# A nanobody against lumazine synthase

The target is 6,7-dimethyl-8-ribityllumazine synthase from Bacteroidota.

Target sequence: MKGFKPDIQVLNNTTVKVSIIVARWNSFITEKLLNSAKSTLIENGLSANHIQIMYVPGCFELPYAAKYSLAQADAAIVIGCLIQGDTPHFEYIAQACAHGTMQVSLETLKPCVFAVLTVLNETQALERTDENRVGDKGKEAALSLIQLLNLK

Starting nanobody, numbered sequentially rather than by an antibody scheme: EVQLVESGGGLVQPGGSLRLSCAASGRISENFIQGWYRQAPGKGRELVAGILLGNGFPGYADSVKGRFTISRDNAKNTLYLQMNSLRPEDTAVYYCAFFTLLVADSPAPGIFYWGQGTLVTVSS

Modelled complex:
């Protein structure tokens, strides 16, 4: 299925600080997502020195780190990749991370975009890092964040 | 497709109360947030309260904590905002919205579904 691509919008308030929290698990994917998200934020008006990057071991740690970083940041993106077969707890981890991230966003009332892939295999993960295949989910995360920030 | 219809707005004196309702039609994922935004004249939209559909976890803007309560009746697919101790600065058009923070395969991430809005005027 084709991914949905949000409309591109230039960031209205370029003084915001954005934290990107990246899981090291499956780093061959999460580094691609990080690079796309960072590049997209910069291309749409955010200075590189307004982007903080923080690494965590895995997806289970993403909500905690997001909450920690939102004490100083105005918004966050959490990046991860879960491939079925990496662990028998695949669905449990995916659900706990998604719900934890959304609760952090509601607790802080700051946008926290969830860019964690939950896929069956490495091919599906790679397809989601590529605009010419399923779509670049790192880019889509950054565009979604810009839309949320521009609601003000 | 989700459609949202707000109701319950009106004119109220400072210190008064109103209850807003948002009836939703269509299927909604438990991974969505449903919330109330408001827009005062000449200003942008501000999220004042939200609720996570999967587990009912609520969040509030500092400006409304202790005065507003968000709740949801899952059987009626209806979101509520109980607004107490209203102040003139609460005057705005209130919008019900659905959004997701998930950048997943489908449906499209970051989509906002908006209602038409309901006007709340707080005036002495």
């Amino acid at each position: 299925m084709k991914g949905f691509k949000p409309d591109i919008q230039v960031l209205n308030n370029t003084t915001v600080k954005v934290s990107i929290i990246v899981a090291r698990w499956n780093s061959f994917i999460t580094e691609k997502l990080l690079n796309s998200a960072k590049s997209t934020l910069i291309e749409n008006g955010l200075s590189a020195n307004h982007i903080q990057i923080m690494y965590v071991p895995g997806c289970f740690e993403l909500p905690y780190a997001a909450k920690y970083s939102l004490a100083q940041a105005d918004a966050a993106i959490v990046i991860g990749c879960l491939i079925q077969g990496d662990t028998p707890h695949f669905e449990y981890i995916a659900q706990a991370c998604a719900h934890g991230t959304m609760q952090v966003s509601l607790e802080t009332l700051k946008p926290c975009v969830f860019a964690v892939l939950t896929v069956l295999n490495e091919t599906q993960a790679l397809e989601r890092t590529d605009e010419n295949r399923v779509g670049d989910k790192g880019k889509e995360a950054a565009l979604s964040l810009i839309q949320l920030l521009n609601l003000k | 497709e989700v459609q949202l219809v707000e109701s319950g707005g009106g004119l109220v004196q400072p210190g008064g109360s109103l209850r807003l309702s948002c009836a939703a039609s269509g299927r909604i994922s438990e991974n969505f947030i449903q919330g109330w935004y408001r827009q005062a004249p000449g200003k942008g939209r501000e999220l004042v309260a939200g609720i996570l559909l999967g587990n009912g976890f609520p969040g509030y803007a500092d400006s409304v904590k202790g005065r507003f309560t968000i709740s949801r009746d899952n059987a009626k697919n209806t979101l509520y905002l109980q607004m107490n101790s209203l102040r003139p600065e609460d005057t705005a058009v209130y919008y019900c919205a659905f959004f997701t923070l998930l950048v997943a395969d489908s449906p499209a991430p970051g989509i906002f579904y908006w209602g038409q809005g309901t006007l709340v005027t707080v005036s002495s």

Every structure and outcome here is a computed prediction, and none is a laboratory measurement.

## The CDR2 face and the CDR3 strand

The first step mutates the binder's Gly59 to Ile and Leu102 to Asn. Gly59, in CDR2, grazes target Leu106 and Leu109, while Leu102, in CDR3, rests against target Phe114. Does this variant hold on to the target more tightly? Seemingly not; its predicted grip loosens sharply, and no reliable pose emerges. Isoleucine may crowd a tight spot, or polar asparagine may be a poor partner for an aromatic ring.

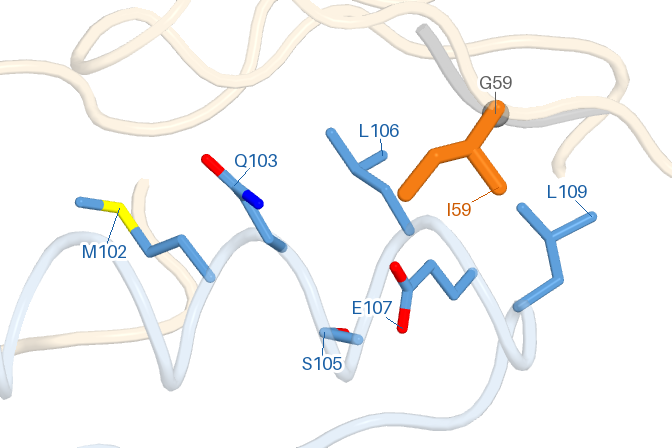
Gly59 to Ile near target Leu106 and Leu109, with the old side chain gray, the new one orange and target residues blue. These views use one predicted model apiece and draw its polar contacts as dashes; some don't hold up in repeat predictions, and the text doesn't count them.

The next step changes binder Glu30 to Phe and Gly59 to Pro. Glu30, in CDR1, has no lasting target contact, and Gly59 skims the two target leucines. Does the pair confer improved recognition? No, predicted recognition is much worse, and the binder's placement becomes uncertain. Position 59 may need glycine's small size or flexibility, although the CDR1 mutation could contribute.

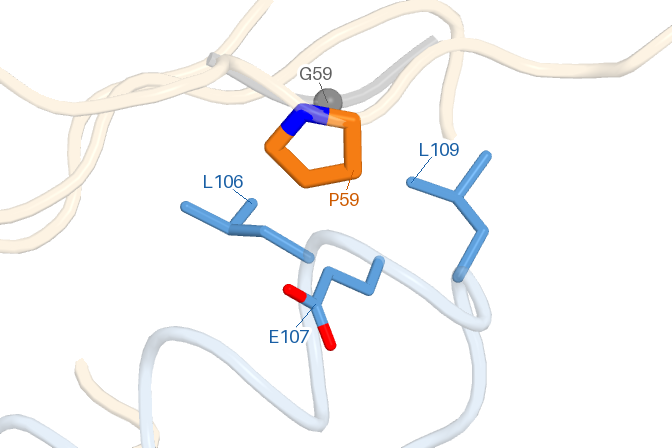
Gly59 to Pro beside target Leu106, Glu107 and Leu109.

In CDR3, Ser106 makes no steady contact, while Phe112 lies against target Leu148 and Leu151. If Ser106 to Leu and Phe112 to Tyr were adopted, would they be worth keeping? Not especially; predicted binding barely changes, so the parent sequence stays. The new leucine finds no partner, the tyrosine packs on target Gly3 and Phe4 instead, and binder Pro109 gains target Ser144. One set of contacts seems to be traded for another of similar value.

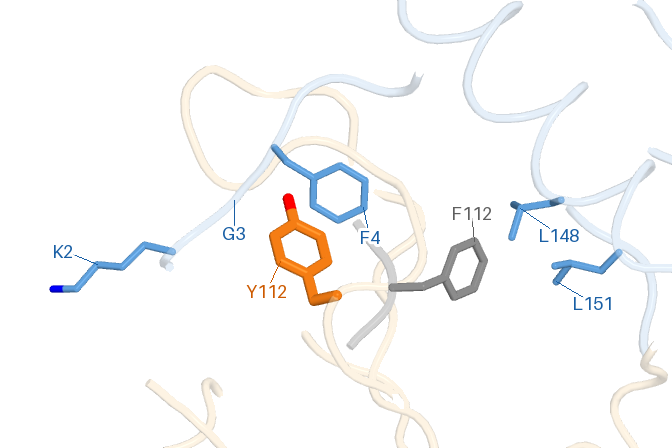
Phe112 to Tyr with target Gly3, Phe4, Leu148 and Leu151.

Binder Asn55 brushes target Gln103. Binder Leu101 packs against target Met102 and Cys112 and forms a backbone hydrogen bond with target Phe114, on a strand. Is the variant with Asn55 to Leu and Leu101 to Met an upgrade or a downgrade? A predicted downgrade, with no dependable pose. Flexible methionine may fill the hydrophobic site less snugly than leucine, but the two mutations cannot be separated.

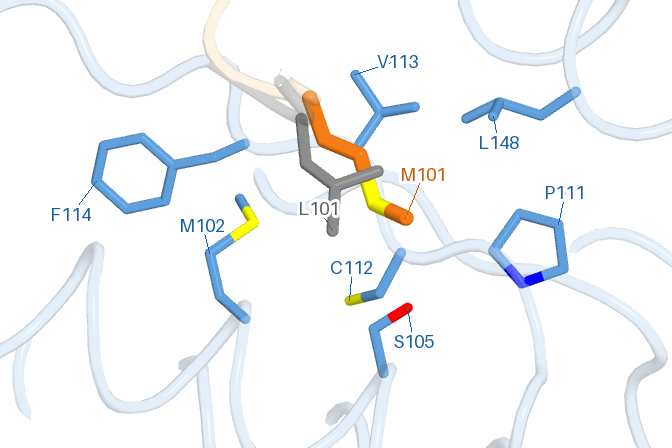
Leu101 to Met among target Met102, Cys112 and Phe114.

Binder Gly50, in CDR2, makes only glancing contact with target Leu106. Is the Gly50 to Val variant predicted to be the better binder? No, it is predicted to be far worse, and it has no trustworthy pose. This mutation acts alone, and a likely explanation is that valine's branches occupy space needed by target Leu106 or by neighboring binder side chains.

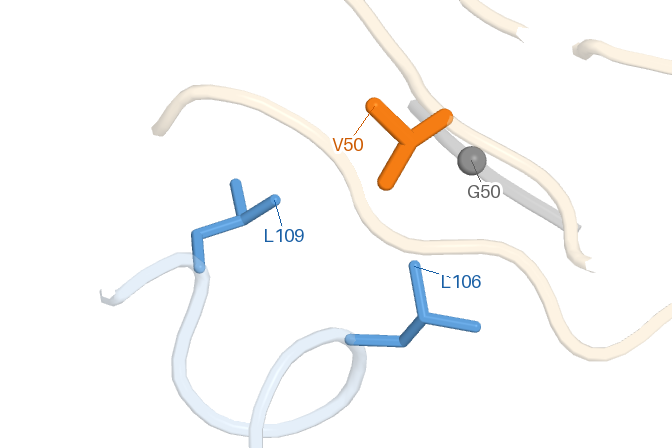
Gly50 to Val next to target Leu106 and Leu109.

This step pairs Leu101 to Val with Ser106 to Pro in the binder. The leucine sits against target Met102 and Cys112, and the serine has no regular partner. Does the variant grip more tightly? Seemingly not; its modelled hold weakens. Valine keeps the backbone bond to target Phe114 but loses the packing, although binder Phe112 picks up target Gln147. Valine is probably too short, and the proline, which makes no steady contact, may also constrain the loop.

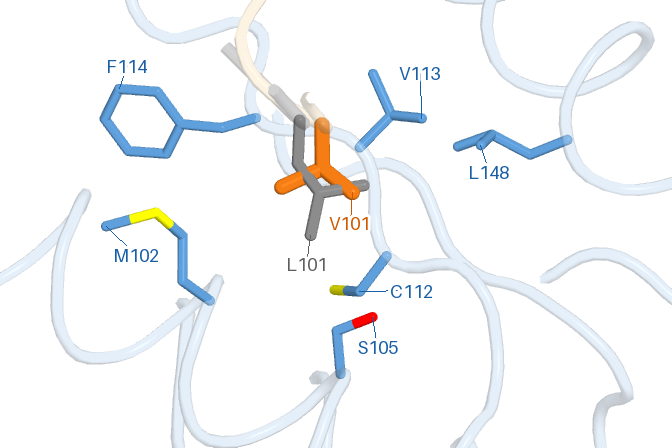
Leu101 to Val with target Met102, Cys112 and Phe114.

In CDR2, Leu52 leans on target Met102, and Gly59 lies at the edge of target Leu106 and Leu109. Do Leu52 to Thr and Gly59 to Pro improve recognition? No, computed recognition falls steeply, leaving no credible pose. Threonine offers the methionine less hydrophobic surface, but the proline also appears in an earlier large decline and could be enough by itself.

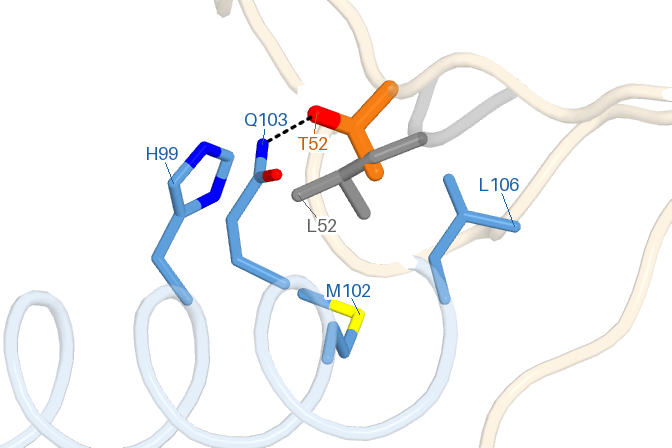
Leu52 to Thr near target Met102, Gln103 and Leu106.

## The loops around the interface

Binder Phe32, in CDR1, has no stable target contact, and Ile111, in CDR3, just reaches target Phe4. Would Phe32 to Trp and Ile111 to Leu be worth keeping? Yes, predicted binding improves, and this variant becomes the parent sequence. Neither new residue touches the target steadily, so direct contacts do not explain the gain. An effect on loop shape is possible.

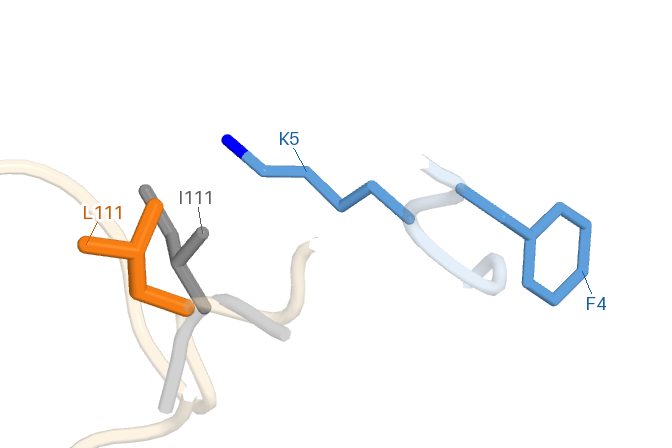
Ile111 to Leu near target Phe4 and Lys5.

Binder Phe57 spreads across Gln103, Leu106 and Glu107 on a target helix, while binder Ser106 now grazes target Lys137. Is the variant with Phe57 to Thr and Ser106 to Tyr an upgrade or a downgrade? A large predicted downgrade, without a convincing pose. Threonine probably cannot cover the helix as a broad ring does, though the bulky tyrosine may add to the loss.

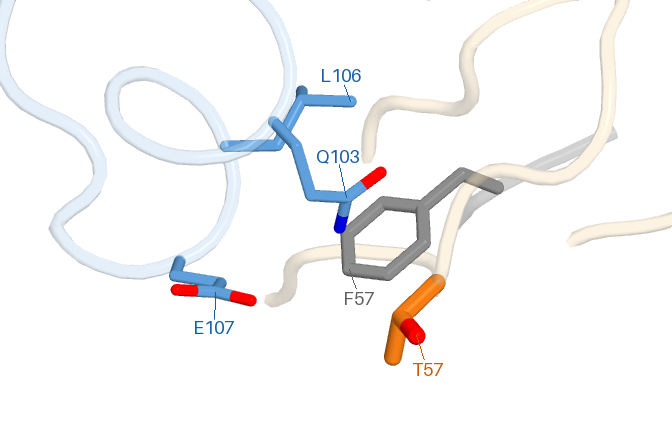
Phe57 to Thr facing target Gln103, Leu106 and Glu107.

Another step takes the same helix-covering Phe57 to Leu, along with Val103 to Thr in CDR3. Val103 bonds through its backbone to target Phe114 and packs on target Lys137, Glu140 and Ala141. Is this predicted to be the better binder? No, it is predicted worse, and the pose shifts. Leu57 moves to target His99, while Thr103 only brushes target Thr118 and Arg128. Binder Leu52 and Asn55 find target Gln95, but framework Tyr37 and Arg45 lose target Leu151. Shrinking the ring or making the valine site polar may unseat the original arrangement.

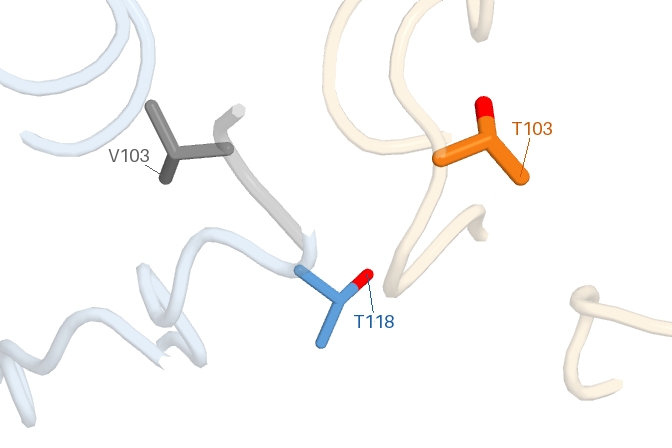
Val103 to Thr with target Thr118.

Binder Pro109, in CDR3, rests on Glu140 and Ser144 of a second target helix. Does the Pro109 to Lys variant hold on more tightly? Seemingly not; its predicted grip slackens. Lysine makes no lasting contact, despite the acidic target residue beside the old proline. Binder Gly110 loses its backbone hydrogen bond to target Ser144, which binder Leu111 now packs against. Proline's rigid ring probably helps position this part of the loop.

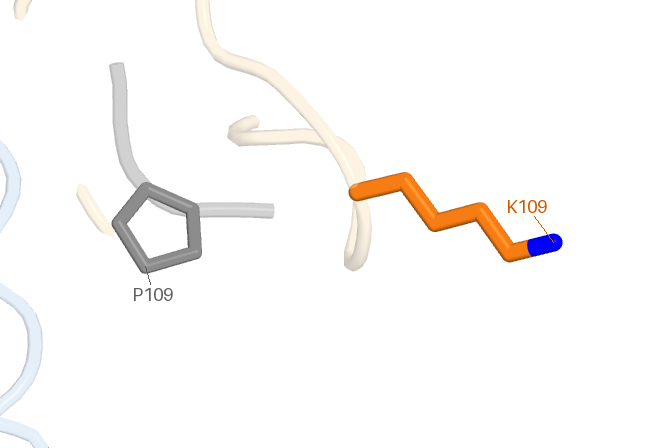
Pro109 to Lys, with no target residue near enough to be drawn.

Binder Glu30 has no steady partner, and binder Ala104 packs on target Leu117. Do Glu30 to Ser and Ala104 to Gly confer improved recognition? Yes, predicted recognition improves, and both pass into the parent sequence. Ser30 makes no steady contact either, and Gly104 merely skims target Lys137. The backbone bond to target Ser144 passes from binder Gly110 to Pro109, while Pro109 leaves target Glu140 and binder Trp114 leaves target Leu151. Glycine may let CDR3 settle differently, but removing the CDR1 charge could matter too.

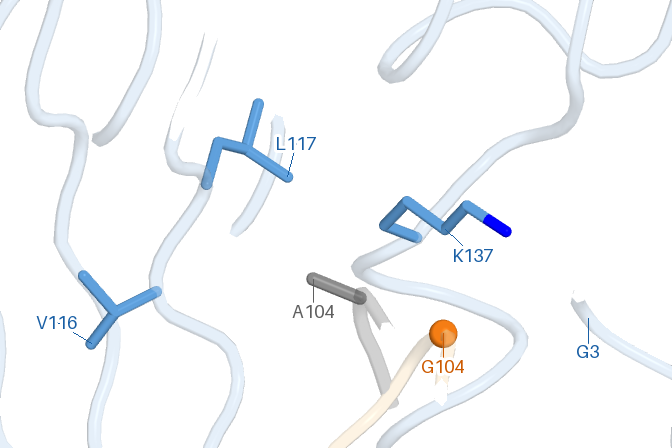
Ala104 to Gly near target Leu117 and Lys137.

## The CDR2 loop and its CDR3 neighbors

Binder Gly54, in CDR2, has no consistent contact with the target. If Gly54 to Val were adopted, would it be worth keeping? Yes, computed binding improves, and the parent sequence takes it on. Valine packs against target His99, and nearby binder Leu52 gains target Gln103 and Leu106. This lone mutation appears to extend the hydrophobic patch along the helix and seat its neighbor more fully.

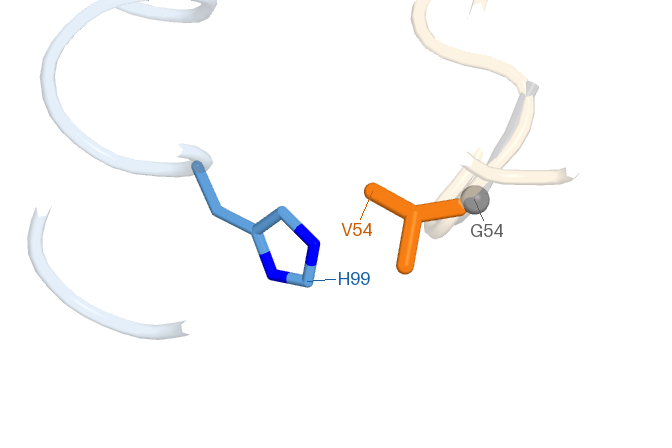
Gly54 to Val beside target His99.

Binder Ile51 lightly touches target Leu106, and binder Pro109 both packs on target Ser144 and bonds to it through its backbone. Is the variant with Ile51 to Asp and Pro109 to Arg an upgrade or a downgrade? A severe predicted downgrade, with no settled pose. Aspartate may disturb a position that usually faces a nanobody's core, and arginine, like lysine earlier, gives up proline's rigidity.

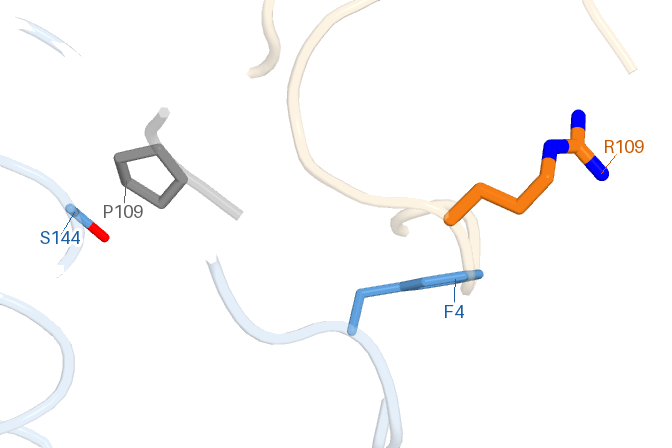
Pro109 to Arg with target Phe4 and Ser144.

This step changes binder Phe57, which covers target Gln103, Leu106 and Glu107, to Gln, and binder Leu101, which packs on target Met102 and Cys112, to Ile. Is the variant predicted to bind better? No, it is predicted worse. Gln57 only grazes target Gln103 and Leu106. Ile101 retains leucine's contacts and adds packing on target Thr101 and Phe114. The missing ring therefore seems the likelier cause, though isoleucine is not tested alone.

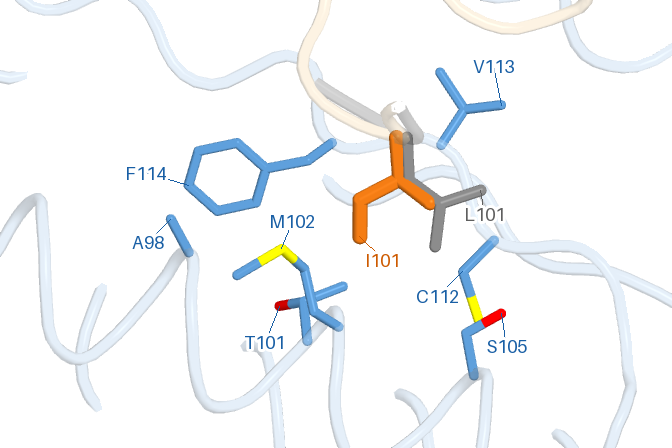
Leu101 to Ile among target Thr101, Met102, Cys112 and Phe114.

Binder Leu52 now nestles against target Met102, Gln103 and Leu106. Does the Leu52 to Arg variant hold the target more tightly? Seemingly not; its predicted grip is far weaker, and no pose can be trusted. Burying a long, charged side chain against a largely nonpolar patch is probably costly. A need for hydrophobic packing here also fits the earlier threonine variant.

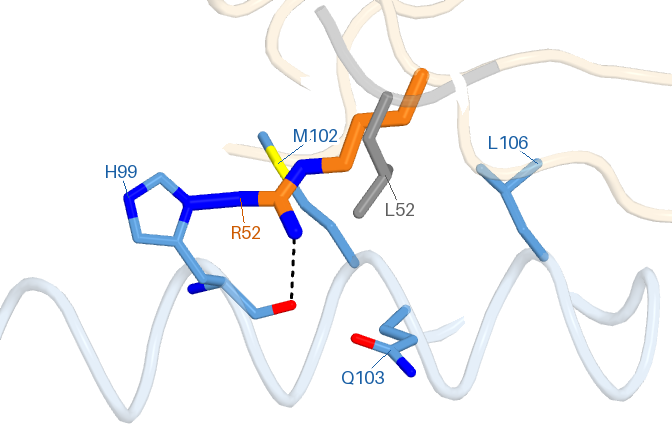
Leu52 to Arg facing target Met102, Gln103 and Leu106.

Binder Ile33, in CDR1, touches target Met102 and Leu106, and binder Leu101 meets the same methionine and target Cys112. Do Ile33 to Thr and Leu101 to Ala improve recognition? No, modelled recognition worsens greatly. Thr33 keeps only target Leu106, Ala101 just brushes target Phe114 without the backbone bond, and binder Leu102 loses target Ala98. A new salt bridge from binder Asp105 to target Arg128 apparently cannot offset the lost packing around target Met102.

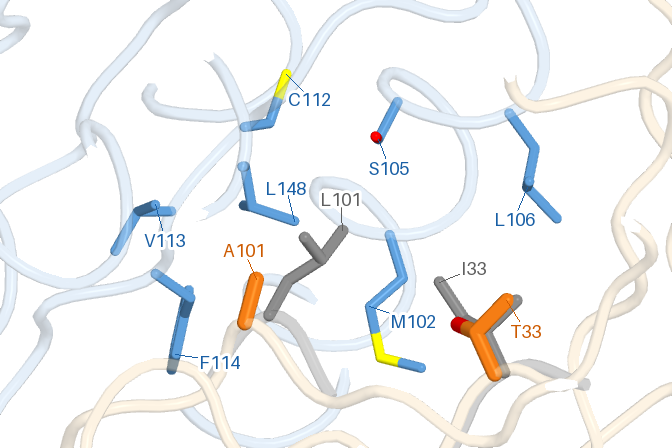
Leu101 to Ala and Ile33 to Thr around target Met102, Leu106 and Phe114.

Binder Val54 lies against target His99, and binder Leu101 against target Met102 and Cys112. Would Val54 to His and Leu101 to Trp be worth keeping? No, predicted binding declines steeply. His54 still meets target His99. Trp101 keeps the backbone bond but packs on target Ser105 and Leu148 instead. Binder Ala108 loses target Pro6, and Pro109 loses its bond to target Ser144, although the salt bridge to target Arg128 appears again. Tryptophan may be too large for leucine's site and displace CDR3, but the histidine's share is unknown.

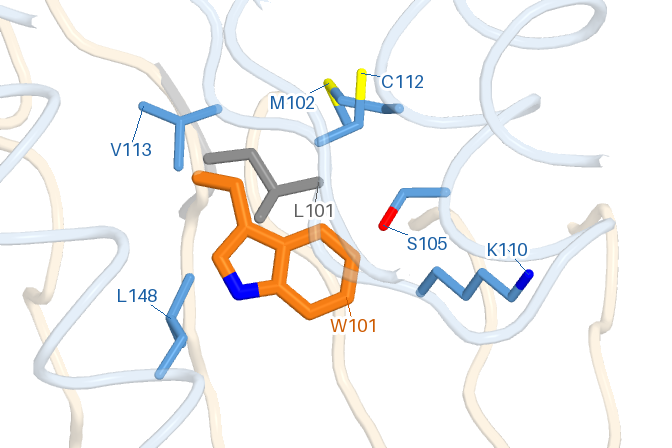
Leu101 to Trp among target Met102, Ser105, Cys112 and Leu148.

## The whole interface

The best design carries Glu30 to Ser, Phe32 to Trp, Gly54 to Val, Ala104 to Gly and Ile111 to Leu. It is predicted to bind far better than the starting nanobody, with a confidently modelled interface.

Final sequence: EVQLVESGGGLVQPGGSLRLSCAASGRISSNWIQGWYRQAPGKGRELVAGILLVNGFPGYADSVKGRFTISRDNAKNTLYLQMNSLRPEDTAVYYCAFFTLLVGDSPAPGLFYWGQGTLVTVSS

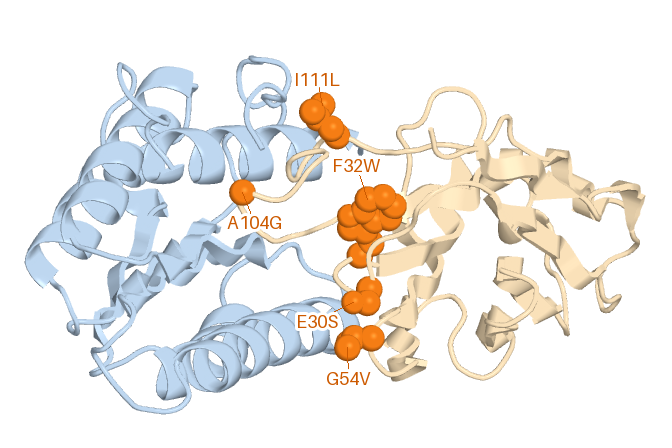
The final complex, with the target pale blue, the binder pale orange and side chains that differ from the start as orange spheres.

The predictions favor hydrophobic coverage of the target helix from His99 to Glu107. Binder Ile33 and Leu52 pack around target Met102 and Leu106, Val54 reaches target His99, and aromatic Phe57 spans target Gln103, Leu106 and Glu107. Glycine is favored at binder position 50 and, less certainly, at 59.

In CDR3, the predictions favor backbone pairing of Leu101 and Val103 with target Phe114, supported by nonpolar side chains at binder positions 101 to 103. A leucine-sized residue seems best at 101, though every replacement there comes with a second mutation. Binder Pro109 holds the loop at target Ser144, while binder Phe112, Tyr37 and the Arg45 backbone engage the helix end around target Leu151.

The predictions argue against charge at binder position 52, long basic residues in place of Pro109, added bulk at 50, and probably the loss of the ring at 57. New contacts, even a salt bridge, appear to be a poor exchange for the central hydrophobic packing.